# Substitutions in a nanobody against poly(3-hydroxybutyrate) depolymerase

The target is poly(3-hydroxybutyrate) depolymerase, and the sequence used here may represent a single domain of it.

Target sequence: MSNIDIHAYHKLSHEEALNAADELSVDLADKFGINYGWEDEVIHFERPGVNGQIEVKDSELRIKANLGFMLMMLKQPIEQEIVRYLREHFGCEFEQV

Starting nanobody (VHH) sequence: QVQLQESGGGLVQAGGSLRLSCAASGSSFSILSVDWDRQAPGKQRELVATIFMDGITVYADSVKGRFTISRDNAKNTVYLQMNSLKPEDTAVYYCNAFVKLRYHGRERYWGQGTQVTVSS

Folding the sequences together gives this model.
């Protein structure tokens, strides 16, 4: 069960969408201590207490993550940062707040 | 490369206090976040406290209000102040640090642990 499941809709080219996912991952690494790596067109990210992925699709980035009990209080800050970063830097739109 | 060294463990009576230190050394790095974990004999390792670059702290419910994590950036050292210690806090305490290396990206490093024993 994913604690975080965000659909970020975009009008980016495929190359730009891959870059957006990478830039978001760098921001999350810096702010929340989350390491990441690419496997094909999917980013897998993790740290003790968090694991997740970013799928790069034709018209959306889908960010899914599981948070351990201790880090559940970071759910909202992480979600807010994902939305803020993608909206401000890449013009992404979201289906719910 | 970065090396982490824990210190400050020992034997203490219930109700007492200890301060653990996690000192990071190496060249051309900055600390992004530090975790303290612990592992009691026969139990799984559990996350105790985390401090992020921006100073946000997170604590396990079992230690909230008793333990305080803090950092001294000038010394590249993170502390775990443990107050009102209980026998249940007996464990080996480990730090790990997620760091940004100047030329090598981001890596996580682990210390070797320090024993904390709380007697009744």
């Amino acid at each position: 069960m994913s604690n975080i499941d965000i659909h970020a809709y975009h009008k980016l080219s495929h190359e730009e969408a891959l870059n957006a996912a990478d830039e978001l991952s760098v921001d999350l690494a810096d702010k929340f201590g989350i390491n990441y790596g690419w496997e094909d067109e999917v980013i897998h990210f993790e740290r003790p207490g968090v694991n997740g992925q970013i799928e790069v699709k034709d018209s959306e980035l889908r960010i899914k993550a599981n948070l351990g009990f201790m880090l559940m209080m970071l759910k909202q800050p992480i979600e807010q940062e994902i939305v803020r970063y993608l909206r401000e830097h890449f013009g992404c739109e979201f289906e719910q707040v | 490369q970065v090396q982490l060294q824990e210190s400050g463990g020992g034997l203490v009576q219930a109700g007492g206090s200890l301060r653990l230190s996690c000192a990071a050394s190496g060249s051309s790095f900055s600390i992004l976040s530090v975790d303290w974990d612990r592992q009691a004999p026969g139990k799984q390792r559990e996350l105790v406290a985390t401090i992020f670059m921006d100073g946000i702290t997170v604590y396990a419910d079992s230690v909230k209000g008793r333990f305080t994590i803090s950092r001294d950036n000038a010394k590249n050292t993170v502390y775990l102040q443990m107050n009102s210690l209980k026998p249940e806090d007996t464990a080996v305490y480990y730090c790990n640090a997620f760091v940004k290396l100047r030329y090598h990206g981001r890596e996580r490093y682990w210390g070797q642990g320090t024993q904390v024993t709380v007697s009744s």

Numbering runs sequentially along each chain and follows no antibody scheme. All structures and binding effects described here are computed predictions, not experimental results.

The site includes a target helix bearing Asp30 and Phe32, a turn through Gly33 into a strand at Asn35, the neighbouring Arg47 and Pro48, and a hydrophobic stretch from Met70 to Leu74. The starting nanobody meets it with all three complementarity-determining regions (CDRs) and part of its framework. Each candidate is built from, and compared with, the best design so far, called the incumbent. Substitutions always refer to the binder.

## Leu32→Ser and Phe52→Asp

This pair is predicted to impair binding severely. In the incumbent, CDR1 Leu32 rests against target Asp30, and CDR2 Phe52 lies on target Phe32 and Leu74. The candidate has no reliable pose. Both replacements remove nonpolar surface, and aspartate plausibly suits a hydrophobic patch poorly.

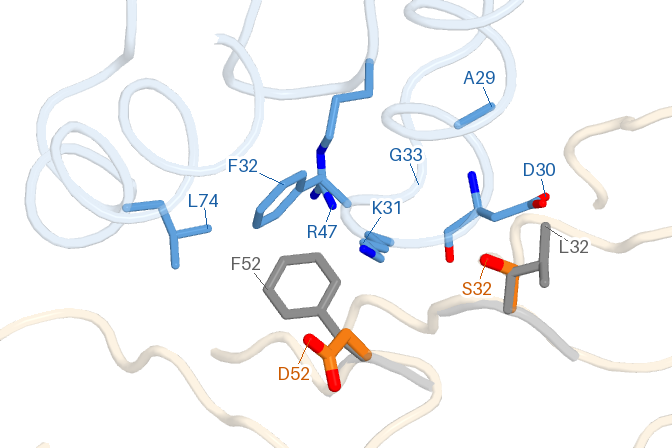
Phe52→Asp and Leu32→Ser are overlaid on the earlier pose near target Asp30, Phe32 and Leu74, with old side chains gray, new ones orange and target residues blue. In every panel, a dashed line is a polar contact in that particular model; the description keeps to bonds found in a majority of the models.

## Phe98→Lys, Arg106→Thr and Arg108→Leu

Computed binding goes down sharply. All three positions lie in CDR3. Phe98 covers target Ala29, Gly33, Ile34 and Asn35, while Arg106 forms a salt bridge with target Asp30. Arg108 hydrogen-bonds to the target's Gly33 backbone and packs against Pro48, although it sits near the like charge of Arg47. The replacements change all this chemistry at once, and no dependable pose emerges.

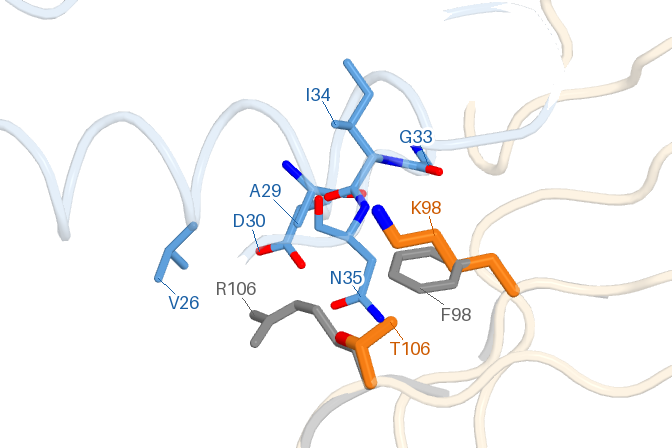
Phe98→Lys and Arg106→Thr are overlaid on the earlier pose beside target Ala29, Asp30 and Gly33.

## Leu32→Asn and Glu107→Arg

The modelled interaction gets much weaker. Asn32 exchanges leucine's packing for hydrogen bonds to the backbone of target Asp30 and Gly33. CDR3 position 107 has no lasting target contact with either side chain. The new bonds may not repay the cost of removing water from an amide, but the charge reversal could also matter indirectly.

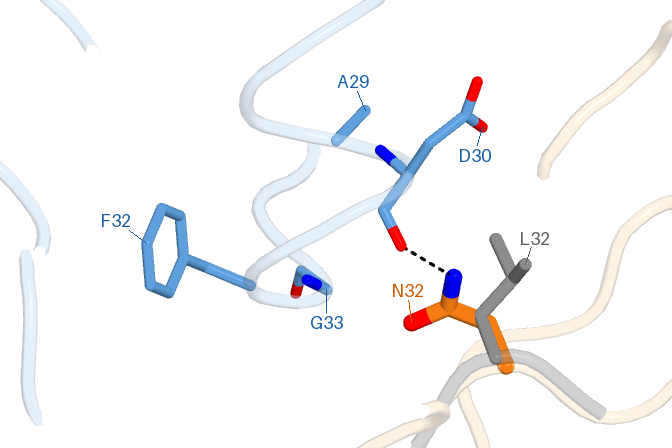
Leu32→Asn is shown beside target Asp30 and Gly33.

## Thr50→Ile, Phe52→Asn and Arg106→Lys

These substitutions are predicted to be very damaging. CDR2 Thr50 only grazes target Arg47 and Met70. Asn52 removes the ring that covers the target's hydrophobic patch, while Lys106 keeps a positive charge but lacks arginine's broad guanidinium group. With no trustworthy pose, their effects cannot be separated.

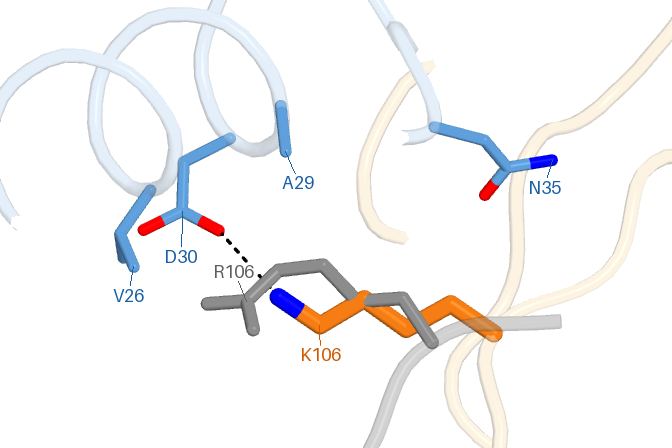
Arg106→Lys is shown with target Val26, Ala29, Asp30 and Asn35.

## Leu32→Thr, Asp35→Glu and Arg108→Leu

Computed binding falls steeply, and the pose is uncertain. CDR1 Asp35 forms a salt bridge with target Arg47 in the incumbent, and glutamate carries that charge on a longer arm. Leu108 would relieve any repulsion from target Arg47, but its side chain cannot hydrogen-bond to the target backbone. Thr32 also offers less packing surface than leucine.

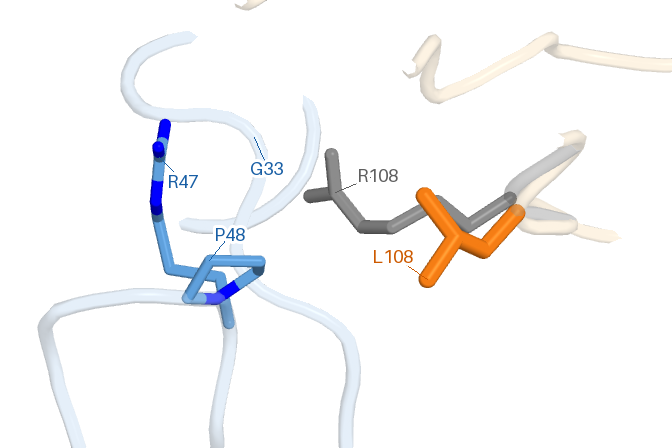
Arg108→Leu is overlaid on the earlier pose near target Gly33, Arg47 and Pro48.

## Phe52→Val, Val58→Met and Phe98→Trp

The candidate is predicted to bind far more weakly. Val52 only brushes target Lys31, Arg47 and Leu74, losing the packing on Phe32. CDR2 Val58 spans target Met70, Leu71, Met73 and Leu74, whereas methionine retains just Met73. Trp98 keeps most of phenylalanine's contacts and hydrogen-bonds to the target's Ala29 backbone. Poorer coverage of the hydrophobic patch is a likely explanation, so tryptophan itself remains hard to judge.

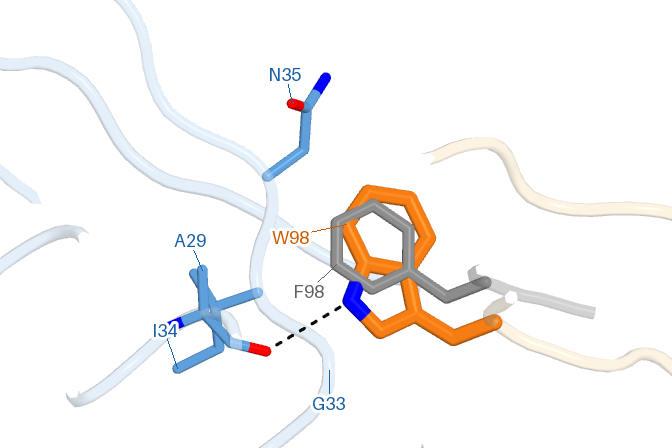
Phe98→Trp is shown against target Ala29, Gly33, Ile34 and Asn35.

## Ser33→Ala, Ile56→Leu and Tyr59→Arg

This combination is predicted to improve binding, and it becomes the incumbent. CDR1 Ala33, like serine, lightly touches target Gly33 and Arg47. In CDR2, Leu56 just reaches target Leu74, where isoleucine had no persistent contact, and Arg59 grazes target Met70 as tyrosine did. Framework Asp61 loses its packing on target Phe69. These small shifts do not clearly explain the gain.

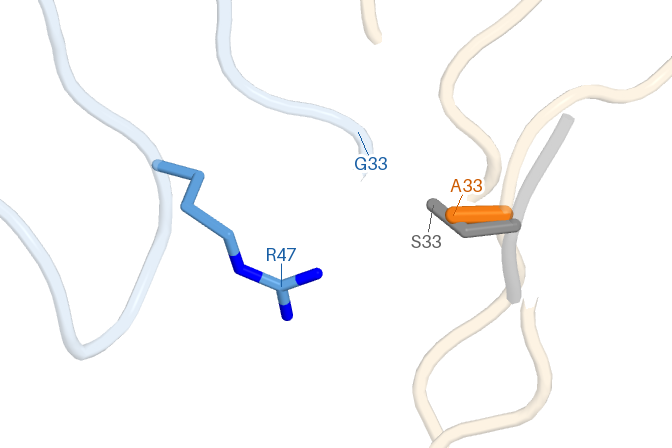
Ser33→Ala is shown beside target Gly33 and Arg47.

## Leu32→Ile, Phe52→Thr and Leu56→Val

Here the modelled interaction weakens greatly. Ile32 still packs against target Asp30. Thr52, however, leaves target Phe32 and Leu74 and merely skims Lys31, while Val56 loses the light contact with Leu74. As with valine at 52, a small side chain appears unable to cover the patch, though the substitution is not isolated.

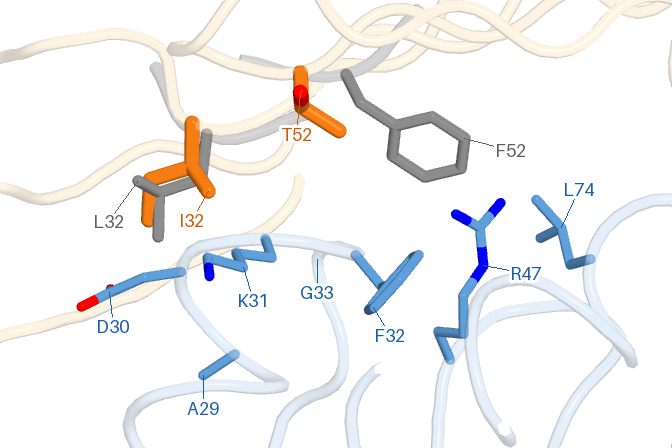
Phe52→Thr and Leu32→Ile are shown near target Asp30, Lys31, Phe32 and Leu74.

## Leu32→Phe, Ala33→Leu and Phe98→Leu

A large drop in binding is predicted, with no reliable pose. The CDR1 side chains grow beside target Asp30 and Gly33, while position 98 loses the flat ring that lies across the target's turn. All three remain hydrophobic, which suggests that size and shape matter here too.

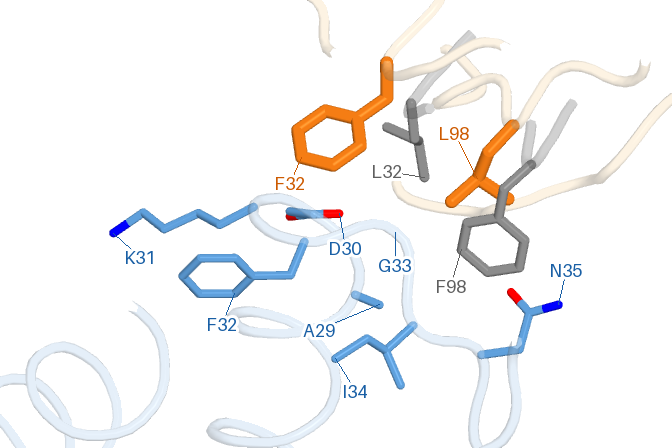
Phe98→Leu and Leu32→Phe are shown with target Ala29, Asp30, Gly33 and Asn35.

## Asp35→Asn, Phe52→Tyr and Arg59→Ser

The three changes are predicted to impair binding greatly. Position 35 loses the charge that pairs with target Arg47, Tyr52 adds a hydroxyl to a ring facing nonpolar residues, and Ser59 shortens a side chain that only grazes target Met70. Either of the first two could be costly, but the pose is too uncertain to tell.

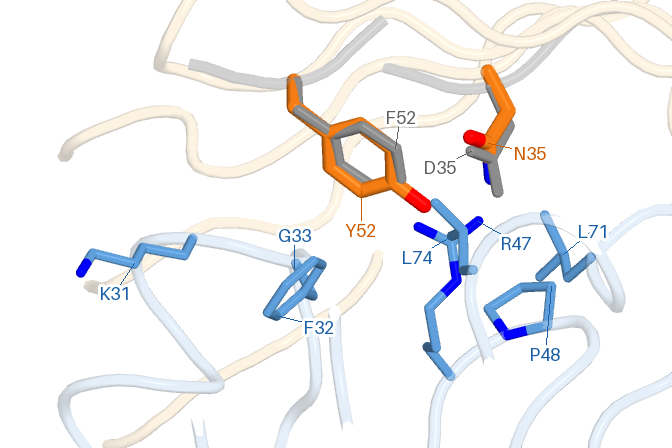
Phe52→Tyr and Asp35→Asn are overlaid on the earlier pose near target Phe32, Arg47 and Leu74.

## Ala33→Thr and Thr50→Pro

Computed binding goes down, though less drastically. Both positions move from glancing contact to packing, Thr33 on target Phe32 and Gly33, and Pro50 on target Met73. The contacts therefore do not explain the loss. Proline removes a backbone hydrogen-bond donor and may strain the start of CDR2.

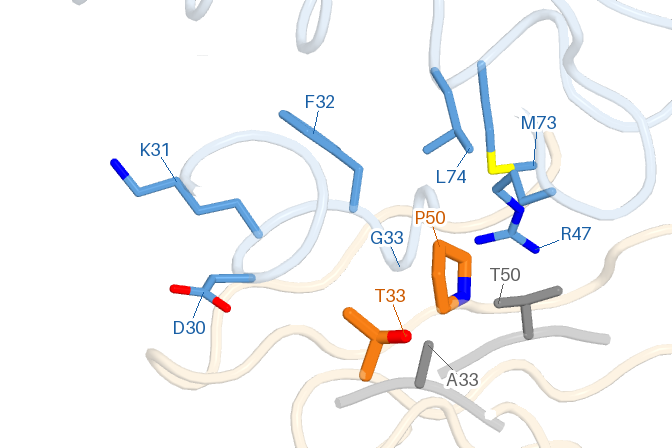
Ala33→Thr and Thr50→Pro are shown near target Phe32, Gly33 and Met73.

## Met53→Lys and Arg59→Lys

The pair is predicted to be advantageous and is carried into a new incumbent. CDR2 Lys53 lightly touches target Asp30, as methionine did, and Lys59 grazes target Met73 as well as Met70. A positive charge near Asp30 may help, although no salt bridge forms there in this candidate and neither substitution is tested alone.

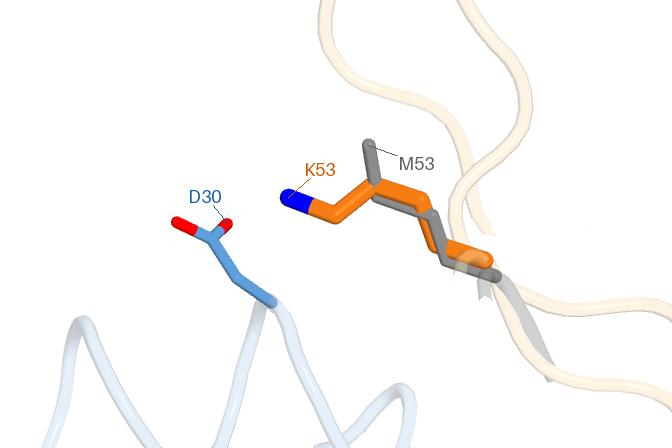
Met53→Lys is shown beside target Asp30.

## Ala33→Gln, Asn96→Ile and Arg106→Val

The modelled interaction becomes far weaker, and no pose is convincing. Val106 cannot maintain the salt bridge to target Asp30. Gln33 adds bulk near target Gly33 and Arg47, and Ile96 replaces a CDR3 amide that just reaches target Pro48. Lost charge pairing and crowding are both possible causes.

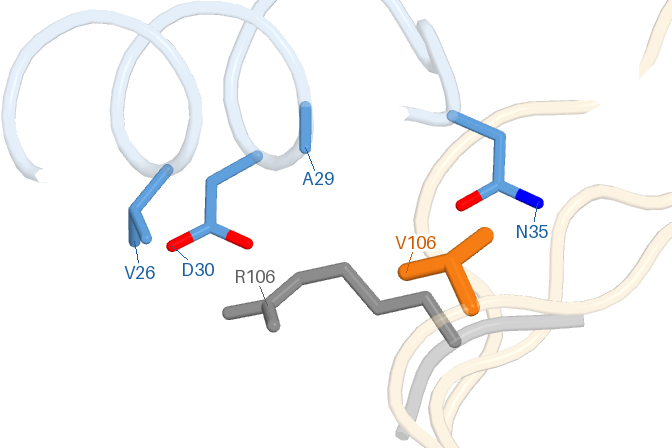
Arg106→Val is overlaid on the earlier pose near target Val26, Ala29 and Asp30.

## Phe98→Thr, Arg106→Asn and Arg108→Ser

Computed binding drops markedly. Thr98 keeps only target Gly33 from phenylalanine's broad footprint. Asn106 trades its salt bridge for a hydrogen bond to the target's Ile34 backbone and packing on Asn35. Ser108 hydrogen-bonds to that same asparagine, giving up target Gly33 and Pro48.

Elsewhere, binder Lys100 pairs with target Asp30, binder Leu32 packs on Gly33, and binder Asp35 packs on Pro48. These gains apparently cannot compensate for shrinking three large side chains.

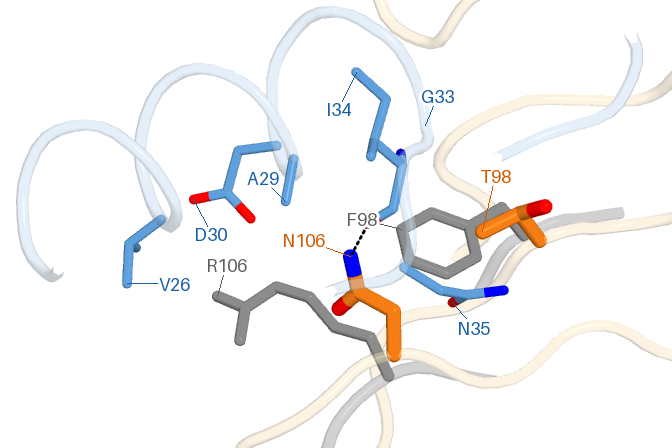
Phe98→Thr and Arg106→Asn are shown with target Asp30, Gly33, Ile34 and Asn35.

## Asp35→Tyr, Asn96→Asp and Arg106→Lys

This set is predicted to be highly damaging. Tyr35 puts a bulky neutral ring in place of the carboxylate paired with target Arg47. Asp96 adds a negative charge near target Pro48, and Lys106 alters the partner of target Asp30. No credible pose remains to show whether either charge finds a partner.

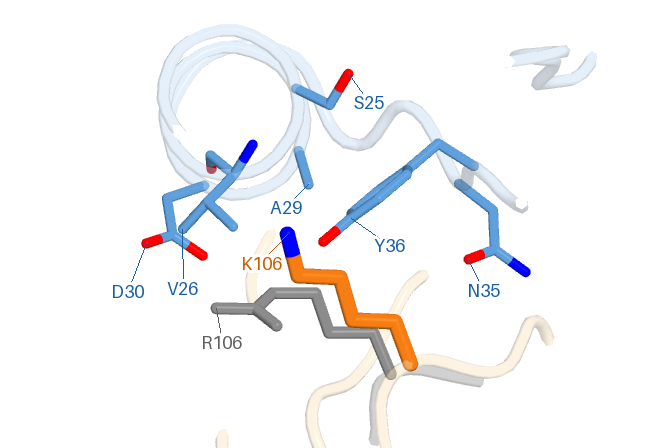
Arg106→Lys is overlaid on the earlier pose beside target Val26, Asp30 and Tyr36.

## Leu32→Val, Phe98→Ser and Arg108→Met

Predicted binding declines sharply, again without a settled pose. Val32 has less reach toward target Asp30, Ser98 removes the ring over target Gly33, and the Met108 side chain cannot donate a hydrogen bond to that glycine's backbone. Together they probably leave the turn poorly held.

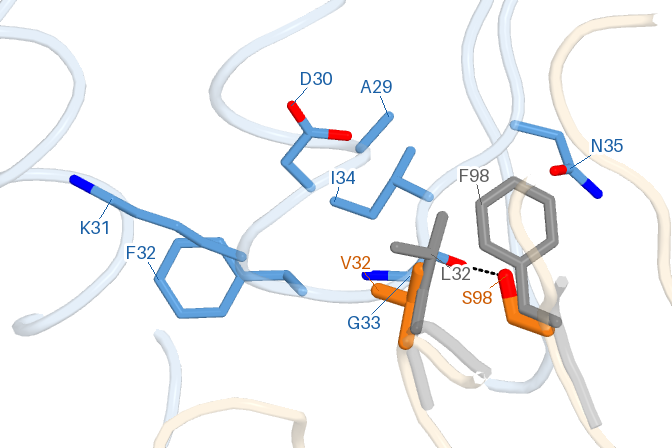
Phe98→Ser and Leu32→Val are shown near target Ala29, Asp30, Gly33 and Ile34.

## Leu32→Asn and Val58→Leu

The modelled interaction gets weaker. Asn32 again replaces packing with a hydrogen bond to the target's Asp30 backbone. Leu58 keeps target Met73 and Leu74 but exchanges Met70 for Leu71, and framework Ala60 also loses Met70. The larger side chain may shift the binder on this patch, although the asparagine could equally be responsible.

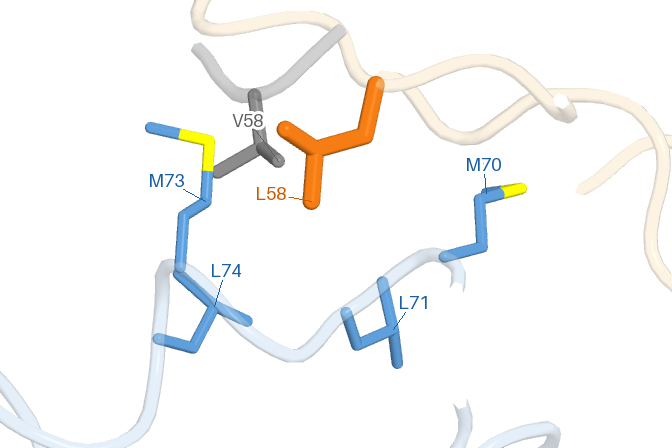
Val58→Leu is shown against target Met70, Leu71, Met73 and Leu74.

## Leu32→Met, Asp35→Asn and Arg108→His

Binding is predicted to suffer heavily, and the pose cannot be trusted. Met32 stays nonpolar, but position 35 again loses its charge opposite target Arg47, and the shorter His108 may not reach the target's Gly33 backbone. Losing these polar anchors together is a plausible cause.

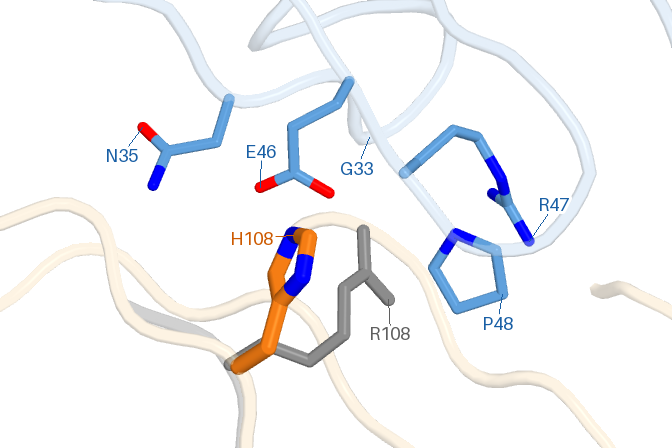
Arg108→His is overlaid on the earlier pose near target Gly33, Arg47 and Pro48.

## Lys100→Arg, Arg102→Ser and Arg106→Phe

Computed binding goes up, and these CDR3 substitutions are kept. Phe106 gives up the salt bridge to target Asp30 and packs on target Val26, Ala29 and Tyr36. Arg100 now pairs with Asp30, whereas Lys100 had no stable contact, and binder Lys53 forms a salt bridge to it too. Position 102 has no steady contact before or after. Binder Tyr103 gains packing and a hydrogen bond with target Glu23.

The loop seems to keep Asp30 paired while covering additional nonpolar surface, but no single substitution can take the credit.

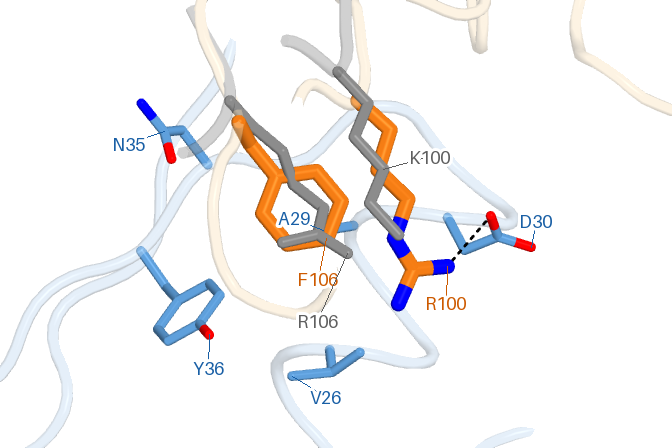
Arg106→Phe and Lys100→Arg are shown with target Val26, Ala29, Asp30 and Tyr36.

## The resulting design

The last candidate is the best overall, with a confidently modelled interface and much stronger predicted binding than the starting nanobody. It carries Ser33→Ala, Met53→Lys, Ile56→Leu, Tyr59→Lys (by way of arginine), Lys100→Arg, Arg102→Ser and Arg106→Phe.

Final sequence: QVQLQESGGGLVQAGGSLRLSCAASGSSFSILAVDWDRQAPGKQRELVATIFKDGLTVKADSVKGRFTISRDNAKNTVYLQMNSLKPEDTAVYYCNAFVRLSYHGFERYWGQGTQVTVSS

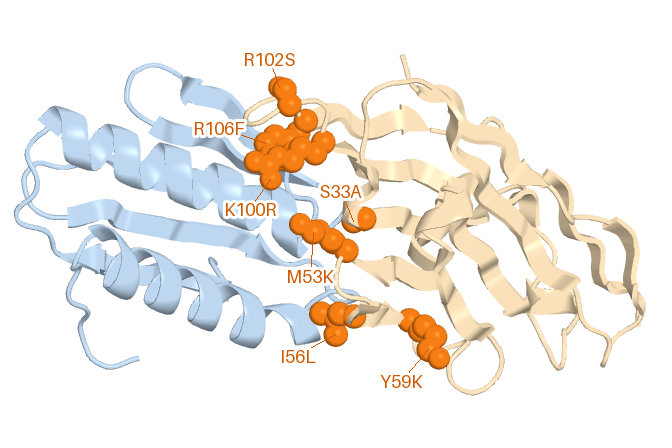
The final complex shows the target in pale blue and the binder in pale orange, with side chains that differ from the start as orange spheres.

## What the target asks of a binder

The predictions favor nonpolar coverage of three surfaces. Binder Phe52 and Val58, with framework Leu47 and Ala60, cover target Phe32 and the stretch from Met70 to Leu74. Binder Phe98 lies across the turn around target Gly33. Binder Phe106 covers target Val26, Ala29 and Tyr36.

Around these surfaces they favor matched polar groups. Target Asp30 takes positive side chains at binder positions 53 and 100, with Leu32 packed alongside, and target Arg47 pairs with binder Asp35. Binder Arg108 bonds to the Gly33 backbone despite the nearby like charge, while binder Tyr103 and His104 hydrogen-bond to target Glu23 and Asp22, respectively.

The predictions disfavor small or polar replacements at 52 and 98, loss of the negative charge at 35, and added bulk at 33 or 58. Every candidate that alters Leu32 or Arg108 also fares worse. Because substitutions always come in groups, these are patterns and not proofs about single residues. The favored designs preserve the central packing and add to its edges, and extra hydrogen bonds do not appear to make up for packing that is lost.